# Shaping a minibinder against a Glycomyces PAS domain protein

Our target is a PAS domain-containing protein from Glycomyces: MTASADACLLLAADTRIVAVSRAARQVLGFGPEVAFAMPRFLDAGIRFLDFTAGAHPLVDSELARLAPVQALQTDGLERSLMRIEHRGVHRTFDVTASPLHSPPRLDAVGSLVFLNPIGPT

We start from this 89-residue minibinder: MREAQLRRYAQIVEIYDEFADEADGGRLKVRIELAVSSEGPRYHLTATLIDPGGAPYTEEVTIPDNPDFLPALRAALRSFLRAARRRRR

This is the structural model for those sequences.
């Protein structure tokens, strides 16, 4: 039986990965060092792809629209599709990202992210 | 403090991991959003359990944004999984 829960991670306001669930480490290809190193989400070695047959790497404007990043900028619930390459296999996720606050602060202190795998392995 | 509050929220990921193993072959999805109501800031939790071959089961609950948020989240997820298991019968 594979892991039964969606992958979950928490980003800081500067997009650093602060916490990563077991499922998220598996699907994103993270080792245990990720929680110590706290790389930025877009610099963590994830290979983001477009949805064309050529599966090209995303450009910066496309990366900025990914829900985990966009939720911190819009300060609102964001949802996007996300395609990655991991171990030579393309995977697609339905991603939701919720900004989290520390009242009375107006800006988000973090983004709580869920990745729901969809489509084939 | 921003860093202290972020560490508090990192416990959400730990709580999620705790209940992921208790989904008993189903897929647990959790969504949390902050909303403001006439009674103050609240978190809207949406939990969905998707059984292999069964219809999804979803509940929504509101948890106040106060120091009891994390225990309340844990209690809400435990209650949700109990309800979901009863509906499998």
């Amino acid at each position: 039986m594979t892991a039964s829960a969606d992958a979950c991670l928490l980003l800081a306001a500067d997009t650093r990965i602060v916490a990563v669930s077991r499922a998220a480490r598996q699907v994103l290809g993270f080792g245990p060092e990720v929680a110590f190193a706290m790389p930025r989400f877009l610099d963590a070695g994830i290979r983001f792809l477009d949805f064309t047959a050529g599966a090209h790497p995303l450009v910066d404007s496309e990366l900025a629209r990914l829900a985990p990043v966009q939720a911190l900028q819009t300060d609102g619930l964001e949802r996007s599709l996300m395609r990655i390459e991991h171990r030579g296999v393309h995977r697609t996720f339905d991603v939701t990202a919720s900004p989290l606050h520390s009242p009375p602060r107006l800006d988000a202190v973090g983004s709580l992210v869920f990745l729901n795998p969809i489509g084939p392995t | 403090m921003r860093e202290a509050q972020l560490r508090r929220y990192a416990q959400i990921v730990e709580i999620y991991d705790e209940f992921a193993d208790e989904a008993d072959g189903g897929r647990l999805k959790v969504r949390i959003e902050l909303a403001v109501s006439s009674e103050g800031p609240r978190y809207h939790l949406t939990a969905t359990l998707i059984d292999p071959g069964g219809a999804p089961y979803t509940e929504e609950v509101t948890i106040p944004d106060n120091p009891d948020f994390l225990p309340a989240l844990r209690a809400a997820l435990r209650s949700f999984l109990r309800a979901a298991r009863r509906r499998r019968r």

The site is mostly strands and loops, with a greasy surface including the target's Leu10, Leu100, Leu112 and Phe114, and charges such as Asp6, Arg22 and Asp107. The binder meets it chiefly with its first helix and first strand.

Nothing here is measured: every structure and outcome is a prediction. Each step builds on the best design so far, and we keep its changes only if they improve on it.

## Arg7Ala/Lys29Gln/Phe69Tyr

We begin with binder Lys29, which rests against the target's Asp6, and two helix residues without steady contacts, Arg7 and Phe69. The predicted consequence is weakened binding. Gln29 hydrogen-bonds to that aspartate and the other two stay unengaged, so the contacts don't explain the loss.

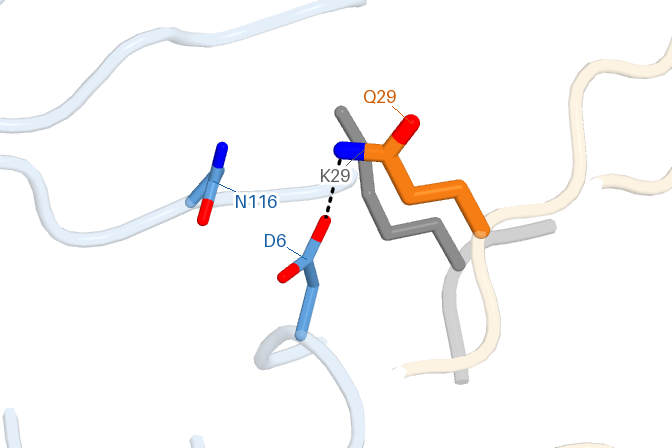
Lys29Gln near target Asp6 and Asn116, with the old side chain gray, the new one orange and target residues blue. Dashes in these pictures mark polar contacts in a single prediction; the text goes by what most predictions agree on, which may be fewer bonds.

## Tyr43Leu

On the binder's second strand, Tyr43 leans on the target's Leu100. With leucine there, the takeaway is that predicted binding holds steady. The smaller side chain only grazes Leu100, suggesting this contact contributes little.

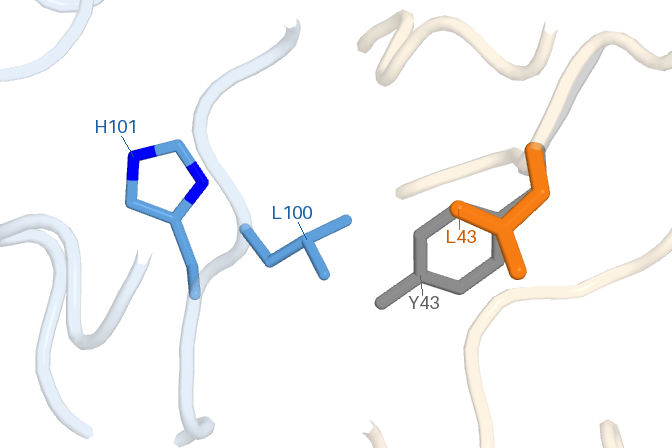
Tyr43Leu beside target Leu100 and His101.

## Lys29Gln/Leu34Val

Both changes sit on the binder's first strand, where Lys29 meets target Asp6 and Leu34 meets target His101. The pair is predicted to preserve affinity. Gln29 adds a hydrogen bond to target Asn116 while Val34 makes only glancing contact, so gain and loss may cancel.

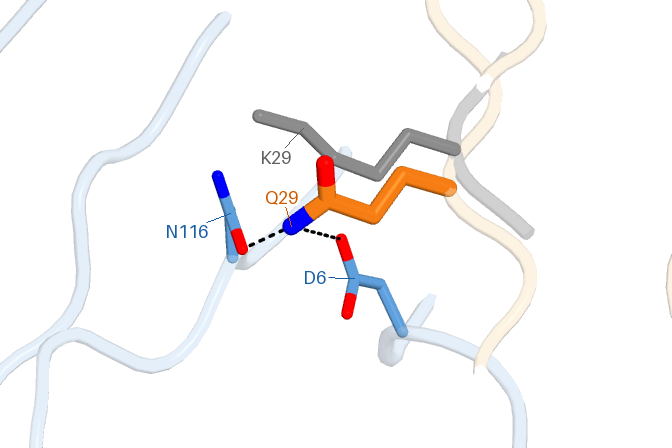
Lys29Gln with target Asp6 and Asn116.

## Lys29Gln/Glu33Asp

Now we change binder Lys29, beside target Asp6, and shorten Glu33, which touches target Leu77. The modelled interface is plausibly less stable. Both new residues barely reach the target, and binder Tyr9 and Ile12 lose some packing. We can't assign the loss to either change.

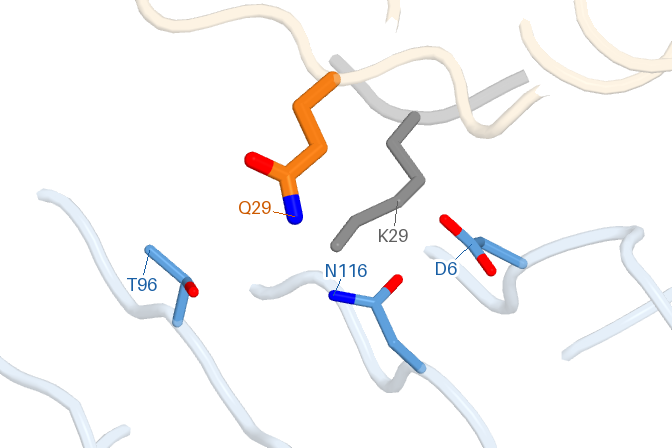
Lys29Gln amid target Asp6, Thr96 and Asn116.

## Gly25Leu

Binder Gly25 sits in the loop after the first helix, without steady target contact. Leucine here brings sharply weakened predicted binding, and no reliable pose emerges. Glycine allows backbone angles that leucine resists, and this turn may need them.

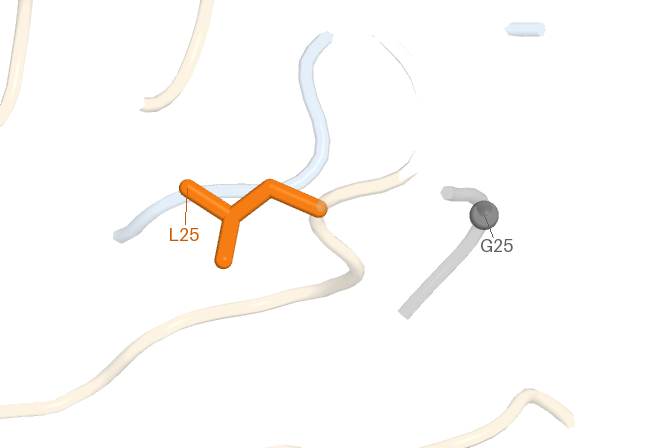
Gly25Leu laid onto the earlier design's pose, with no target residue close enough to draw.

## Glu33Asp

Here we shorten binder Glu33, the neighbor of target Leu77, on its own. Computed binding holds steady. Asp33 lets go of the target, while binder Lys29 gains a salt bridge to target Asp6. That may compensate, and the glutamine in the earlier pair cannot form one.

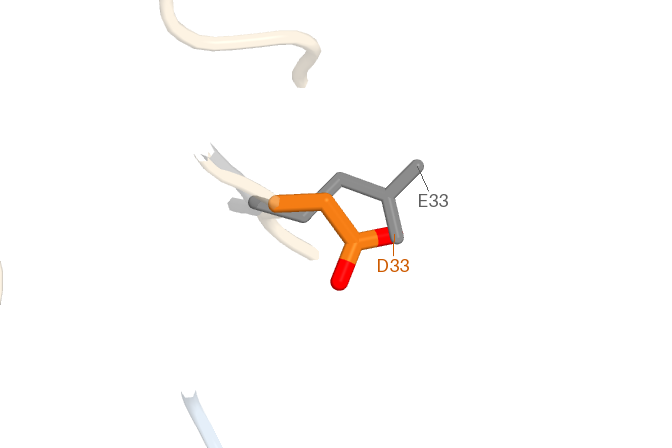
Glu33Asp, with the old binder laid onto the new pose and no target residue near enough to show.

## Val13Gly

Val13, on the binder's first helix, nestles against target Cys8, Leu9, Ala19, Val20 and Ser21. Glycine is predicted to reduce affinity severely, and the pose becomes uncertain. Removing the side chain probably empties a snug hydrophobic spot and loosens the helix too.

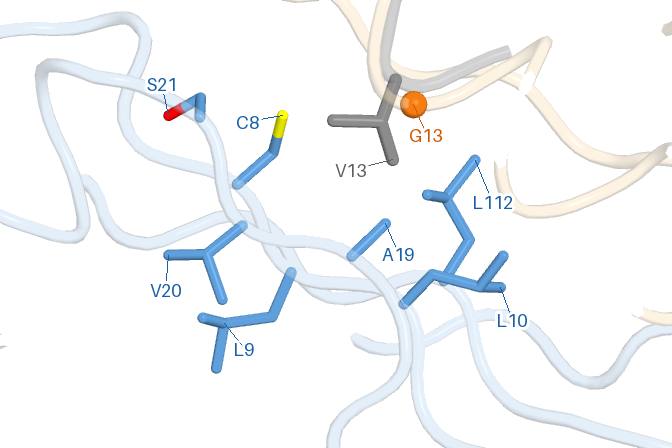
Val13Gly among target residues including Cys8, Ala19, Val20 and Ser21.

## Ala35Val/Tyr43Phe

Next are two binder strand residues: Ala35, with no steady contact, and Tyr43, against target Leu100. The modelled interface is plausibly more stable, so we keep both changes. Phe43 retains its contact, and binder Leu34 and Pro41 gain packing on target Leu100 and Pro103, respectively. Valine suits strands and may firm up this region, though neither change is isolated.

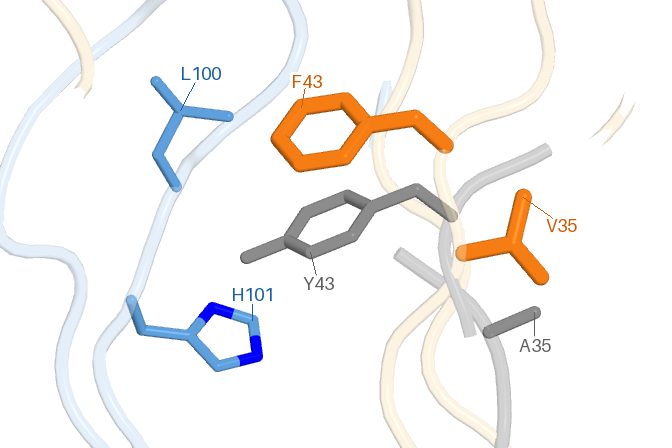
Ala35Val/Tyr43Phe near target Leu100 and His101.

## Lys29Gln/Leu34Val/Leu49Asn

Binder Lys29 now touches target Asn116, and Leu34 meets target Ser98, Leu100 and His101. Leu49, on the second strand, has no steady partner. The predicted consequence of changing all three is greatly weakened binding. The pose shifts, and binder Leu28 loses its backbone pairing with target Ser4. The first two changes were tolerated together earlier, so polar Asn49 may be unsettling the fold.

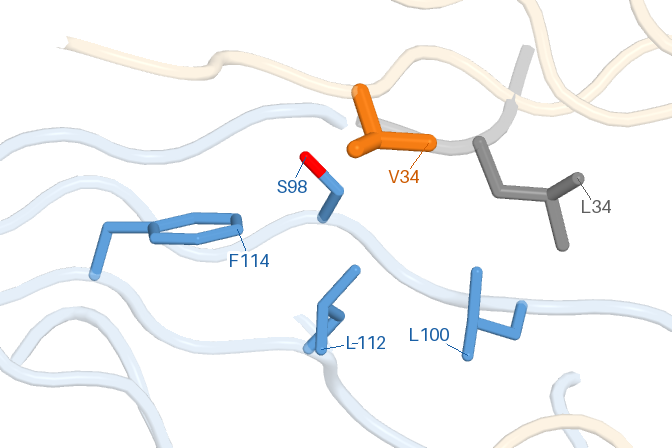
Leu34Val near target Ser98, Leu100, Leu112 and Phe114, with the old binder laid onto the new pose.

## Ile12Leu/Leu28His

Binder Ile12 packs against target Leu112, while Leu28 pairs backbone to backbone with target Ser4 and Asp6. Here, predicted binding deteriorates badly. Both replacements merely brush the target, and binder Val30 and Ile32 lose hydrophobic contacts. Losing the backbone pairing may unseat the strand, though either change could be responsible.

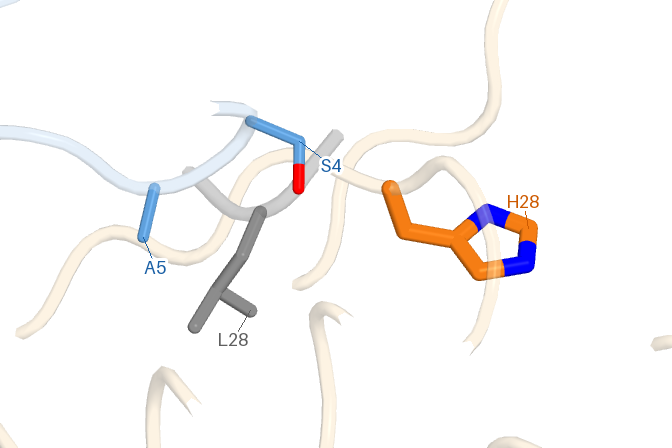
Leu28His beside target Ser4 and Ala5.

## Leu6Phe/Val30Ile

We enlarge binder Leu6, which lies on target Leu10, Ala12 and Val18, and Val30, on target Phe114. This is predicted to reduce affinity drastically. Both keep their partners, but Phe6 also reaches target Val109, which binder Arg2 and Tyr9 lose. Arg2's salt bridge to target Asp107 goes too. Extra bulk may be crowding the neighbors.

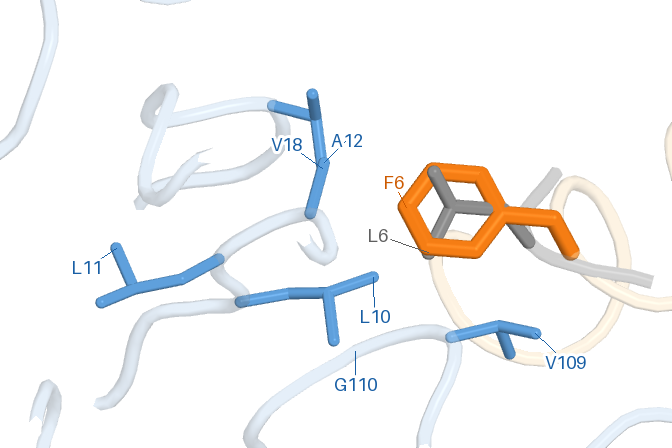
Leu6Phe among target residues including Leu10, Ala12, Val18 and Val109.

## Asp17Gly/Leu28Val

Binder Asp17 hydrogen-bonds with target Arg22, and Leu28 pairs with the backbone of target Ser4 and Asp6. After these changes the modelled interface looks far less stable, with no trustworthy pose. Glycine may weaken the helix, valine may disturb the strand's fit, or both.

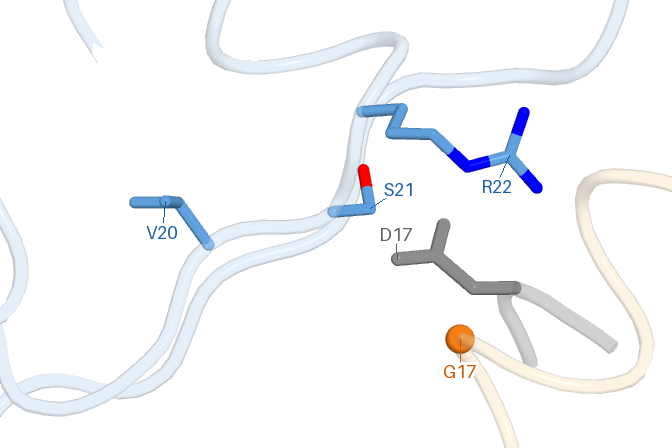
Asp17Gly laid onto the earlier design's pose, beside target Val20, Ser21 and Arg22.

## Val13Asn/Arg27Asn

Binder Val13 sits against target Leu9 and the Ala19 to Ser21 stretch, while Arg27 hydrogen-bonds to target Asn116 and Pro117. The predicted consequence is much weaker binding, with the placement unresolved. As with glycine, position 13 probably misses its hydrophobic side chain, though the shorter reach at 27 could also matter.

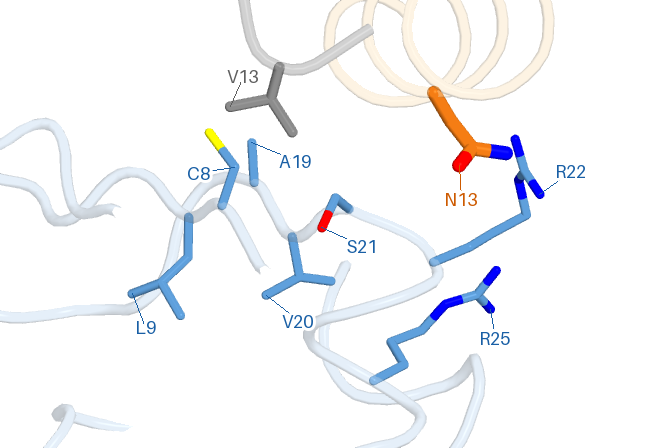
Val13Asn laid onto the earlier design's pose, near target residues including Leu9, Ala19, Val20 and Ser21.

## Asp17Arg

We reverse the charge of binder Asp17, which lies against target Ser21 and Arg22. Predicted binding deteriorates. The binder takes a different pose, with Arg17 hydrogen-bonding to target Asp94 and Thr96, close to the like-charged Arg79. Repulsion from target Arg22 may disfavor the original arrangement.

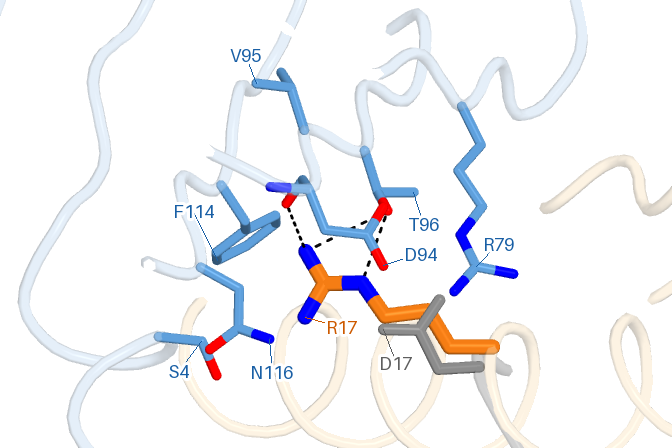
Asp17Arg near target Arg79, Asp94 and Thr96, with the old binder laid onto the new pose.

## Gln5Tyr/Lys29Gln/Ala72Arg

Binder Gln5 skims target Ser102, Lys29 touches target Asn116, and Ala72, on the second helix, has no steady contact. The trio is predicted to enhance affinity, and we carry it forward. Tyr5 lies against target Ser102 and Pro103, while Gln29 hydrogen-bonds to target Asp6 and touches Phe114. Arg72 stays unengaged. Aromatic rings pack well on proline, which may help, but the credit belongs to the set.

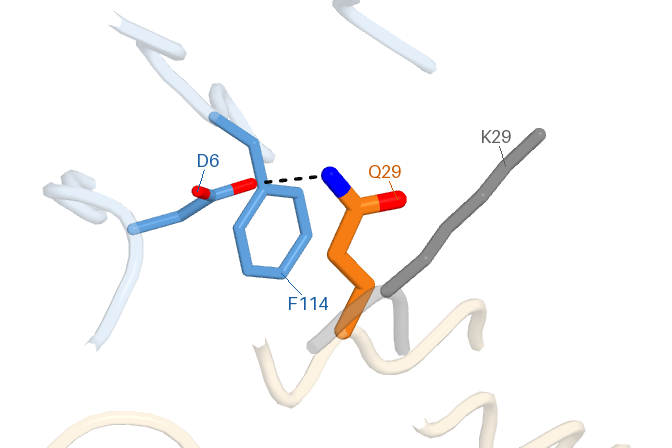
Lys29Gln with target Asp6 and Phe114, the old binder laid onto the new pose.

## Arg2Val/Tyr9His/Ala20Arg

Along the binder's first helix, Arg2 salt-bridges target Asp107, Tyr9 spans target Leu10, Leu100, His101 and Val109, and Ala20 grazes target Ser4 and Ala5. With all three changed, the modelled interface looks much less stable. The pose shifts, the salt bridge disappears, and His9 retains only Leu100. Arg20's new hydrogen bond to Ser4 apparently cannot repay those losses.

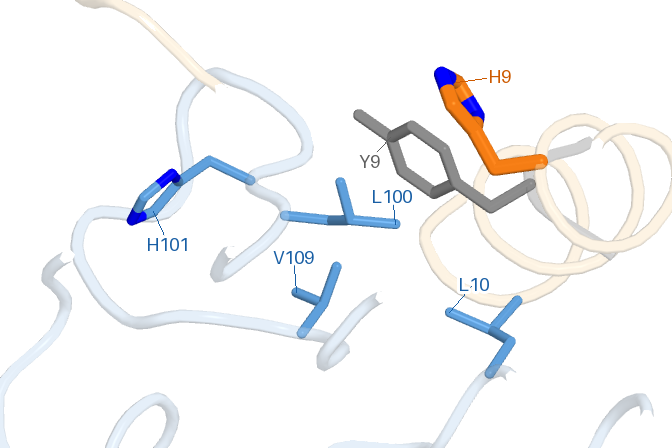
Tyr9His with target Leu10, Leu100, His101 and Val109.

## Asp24Gly/Ile32Lys

Binder Asp24 is a loop residue without steady contact, while Ile32 rests on target Leu100 and Leu112. The computed consequence is greatly weakened binding. Lys32 leaves both leucines and only brushes target Ser98. A charge probably suits this greasy patch poorly, although a looser loop may contribute.

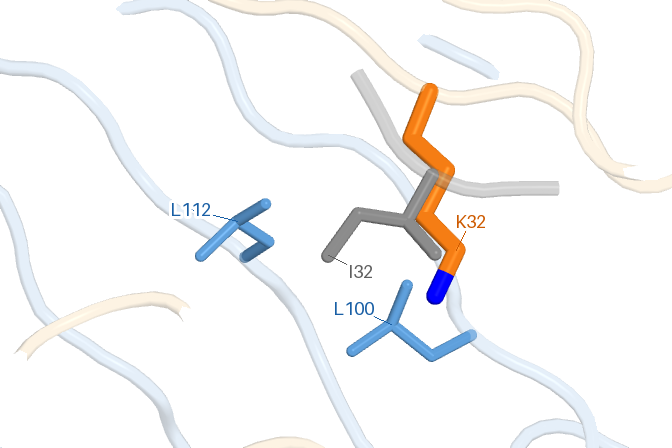
Ile32Lys beside target Leu100 and Leu112.

## Asp17Asn

We neutralize binder Asp17, which currently makes a salt bridge and hydrogen bonds with target Arg22. Predicted binding holds steady. Asn17 keeps only its contact with target Ser21, so those bonds appear dispensable. Given the arginine result, avoiding a bulky positive residue may matter more than supplying a negative one.

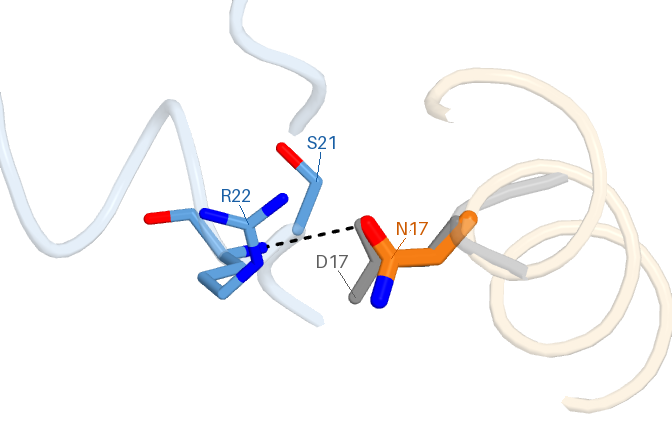
Asp17Asn beside target Ser21 and Arg22.

## Tyr16Leu

Binder Tyr16, on the first helix, packs against target Cys8 and Phe114 and hydrogen-bonds to the backbone of target Asp6. Leucine is predicted to enhance affinity, so it stays. It hardly touches the target, but binder Leu28 gains a backbone hydrogen bond to Asp6, and Gln29 switches its hydrogen bond to target Asn116. The smaller side chain may let the strand settle better.

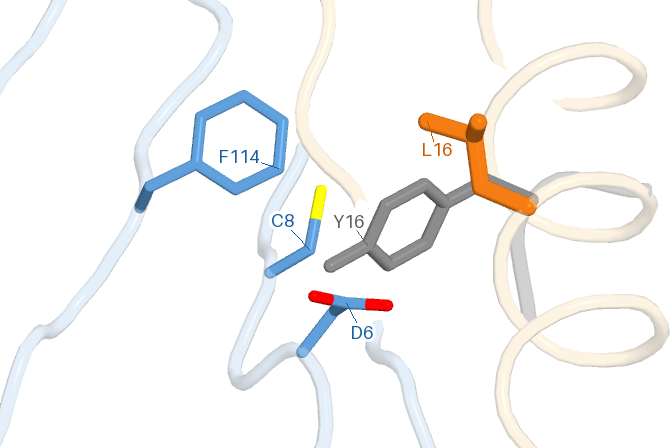
Tyr16Leu near target Asp6, Cys8 and Phe114.

## What the target wants

Our best design carries Gln5Tyr/Tyr16Leu/Lys29Gln/Ala35Val/Tyr43Phe/Ala72Arg. It is predicted to bind far better than the starting design, with a confidently modelled interface.

Here is its sequence: MREAYLRRYAQIVEILDEFADEADGGRLQVRIELVVSSEGPRFHLTATLIDPGGAPYTEEVTIPDNPDFLPRLRAALRSFLRAARRRRR

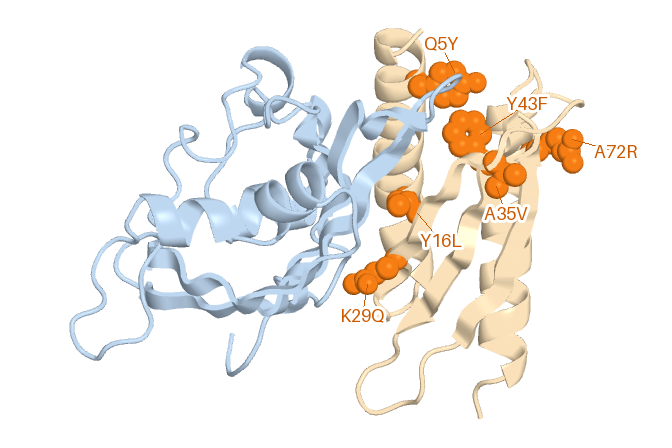
The final complex, with the target pale blue, the binder pale orange and side chains that differ from the start as orange spheres.

The predictions favor well-fitted hydrophobic side chains along the binder's first helix: Leu6 on target Leu10, Ala12 and Val18, Tyr9 across target Leu100, His101 and Val109, and Val13 on target Cys8 and Ala19. Leucine beats tyrosine at 16, and Tyr5 belongs to a favored set. On the first strand, they favor Leu28 hydrogen-bonding to target Asp6 through its backbone, and Ile32 covering target Leu100 and Leu112.

At the edges, the favored designs keep binder Arg2 opposite target Asp107, with aspartate or asparagine at 17. Glutamine at 29 appears in both gains and losses, so it earns no credit alone.

The predictions argue most directly against glycine at binder position 13, arginine at 17 and leucine in place of Gly25. With less certainty, since these came in combinations, they also discourage extra bulk at 6 and 30, replacing Tyr9 or Leu28, and polar or charged residues at 13, 32 and 49.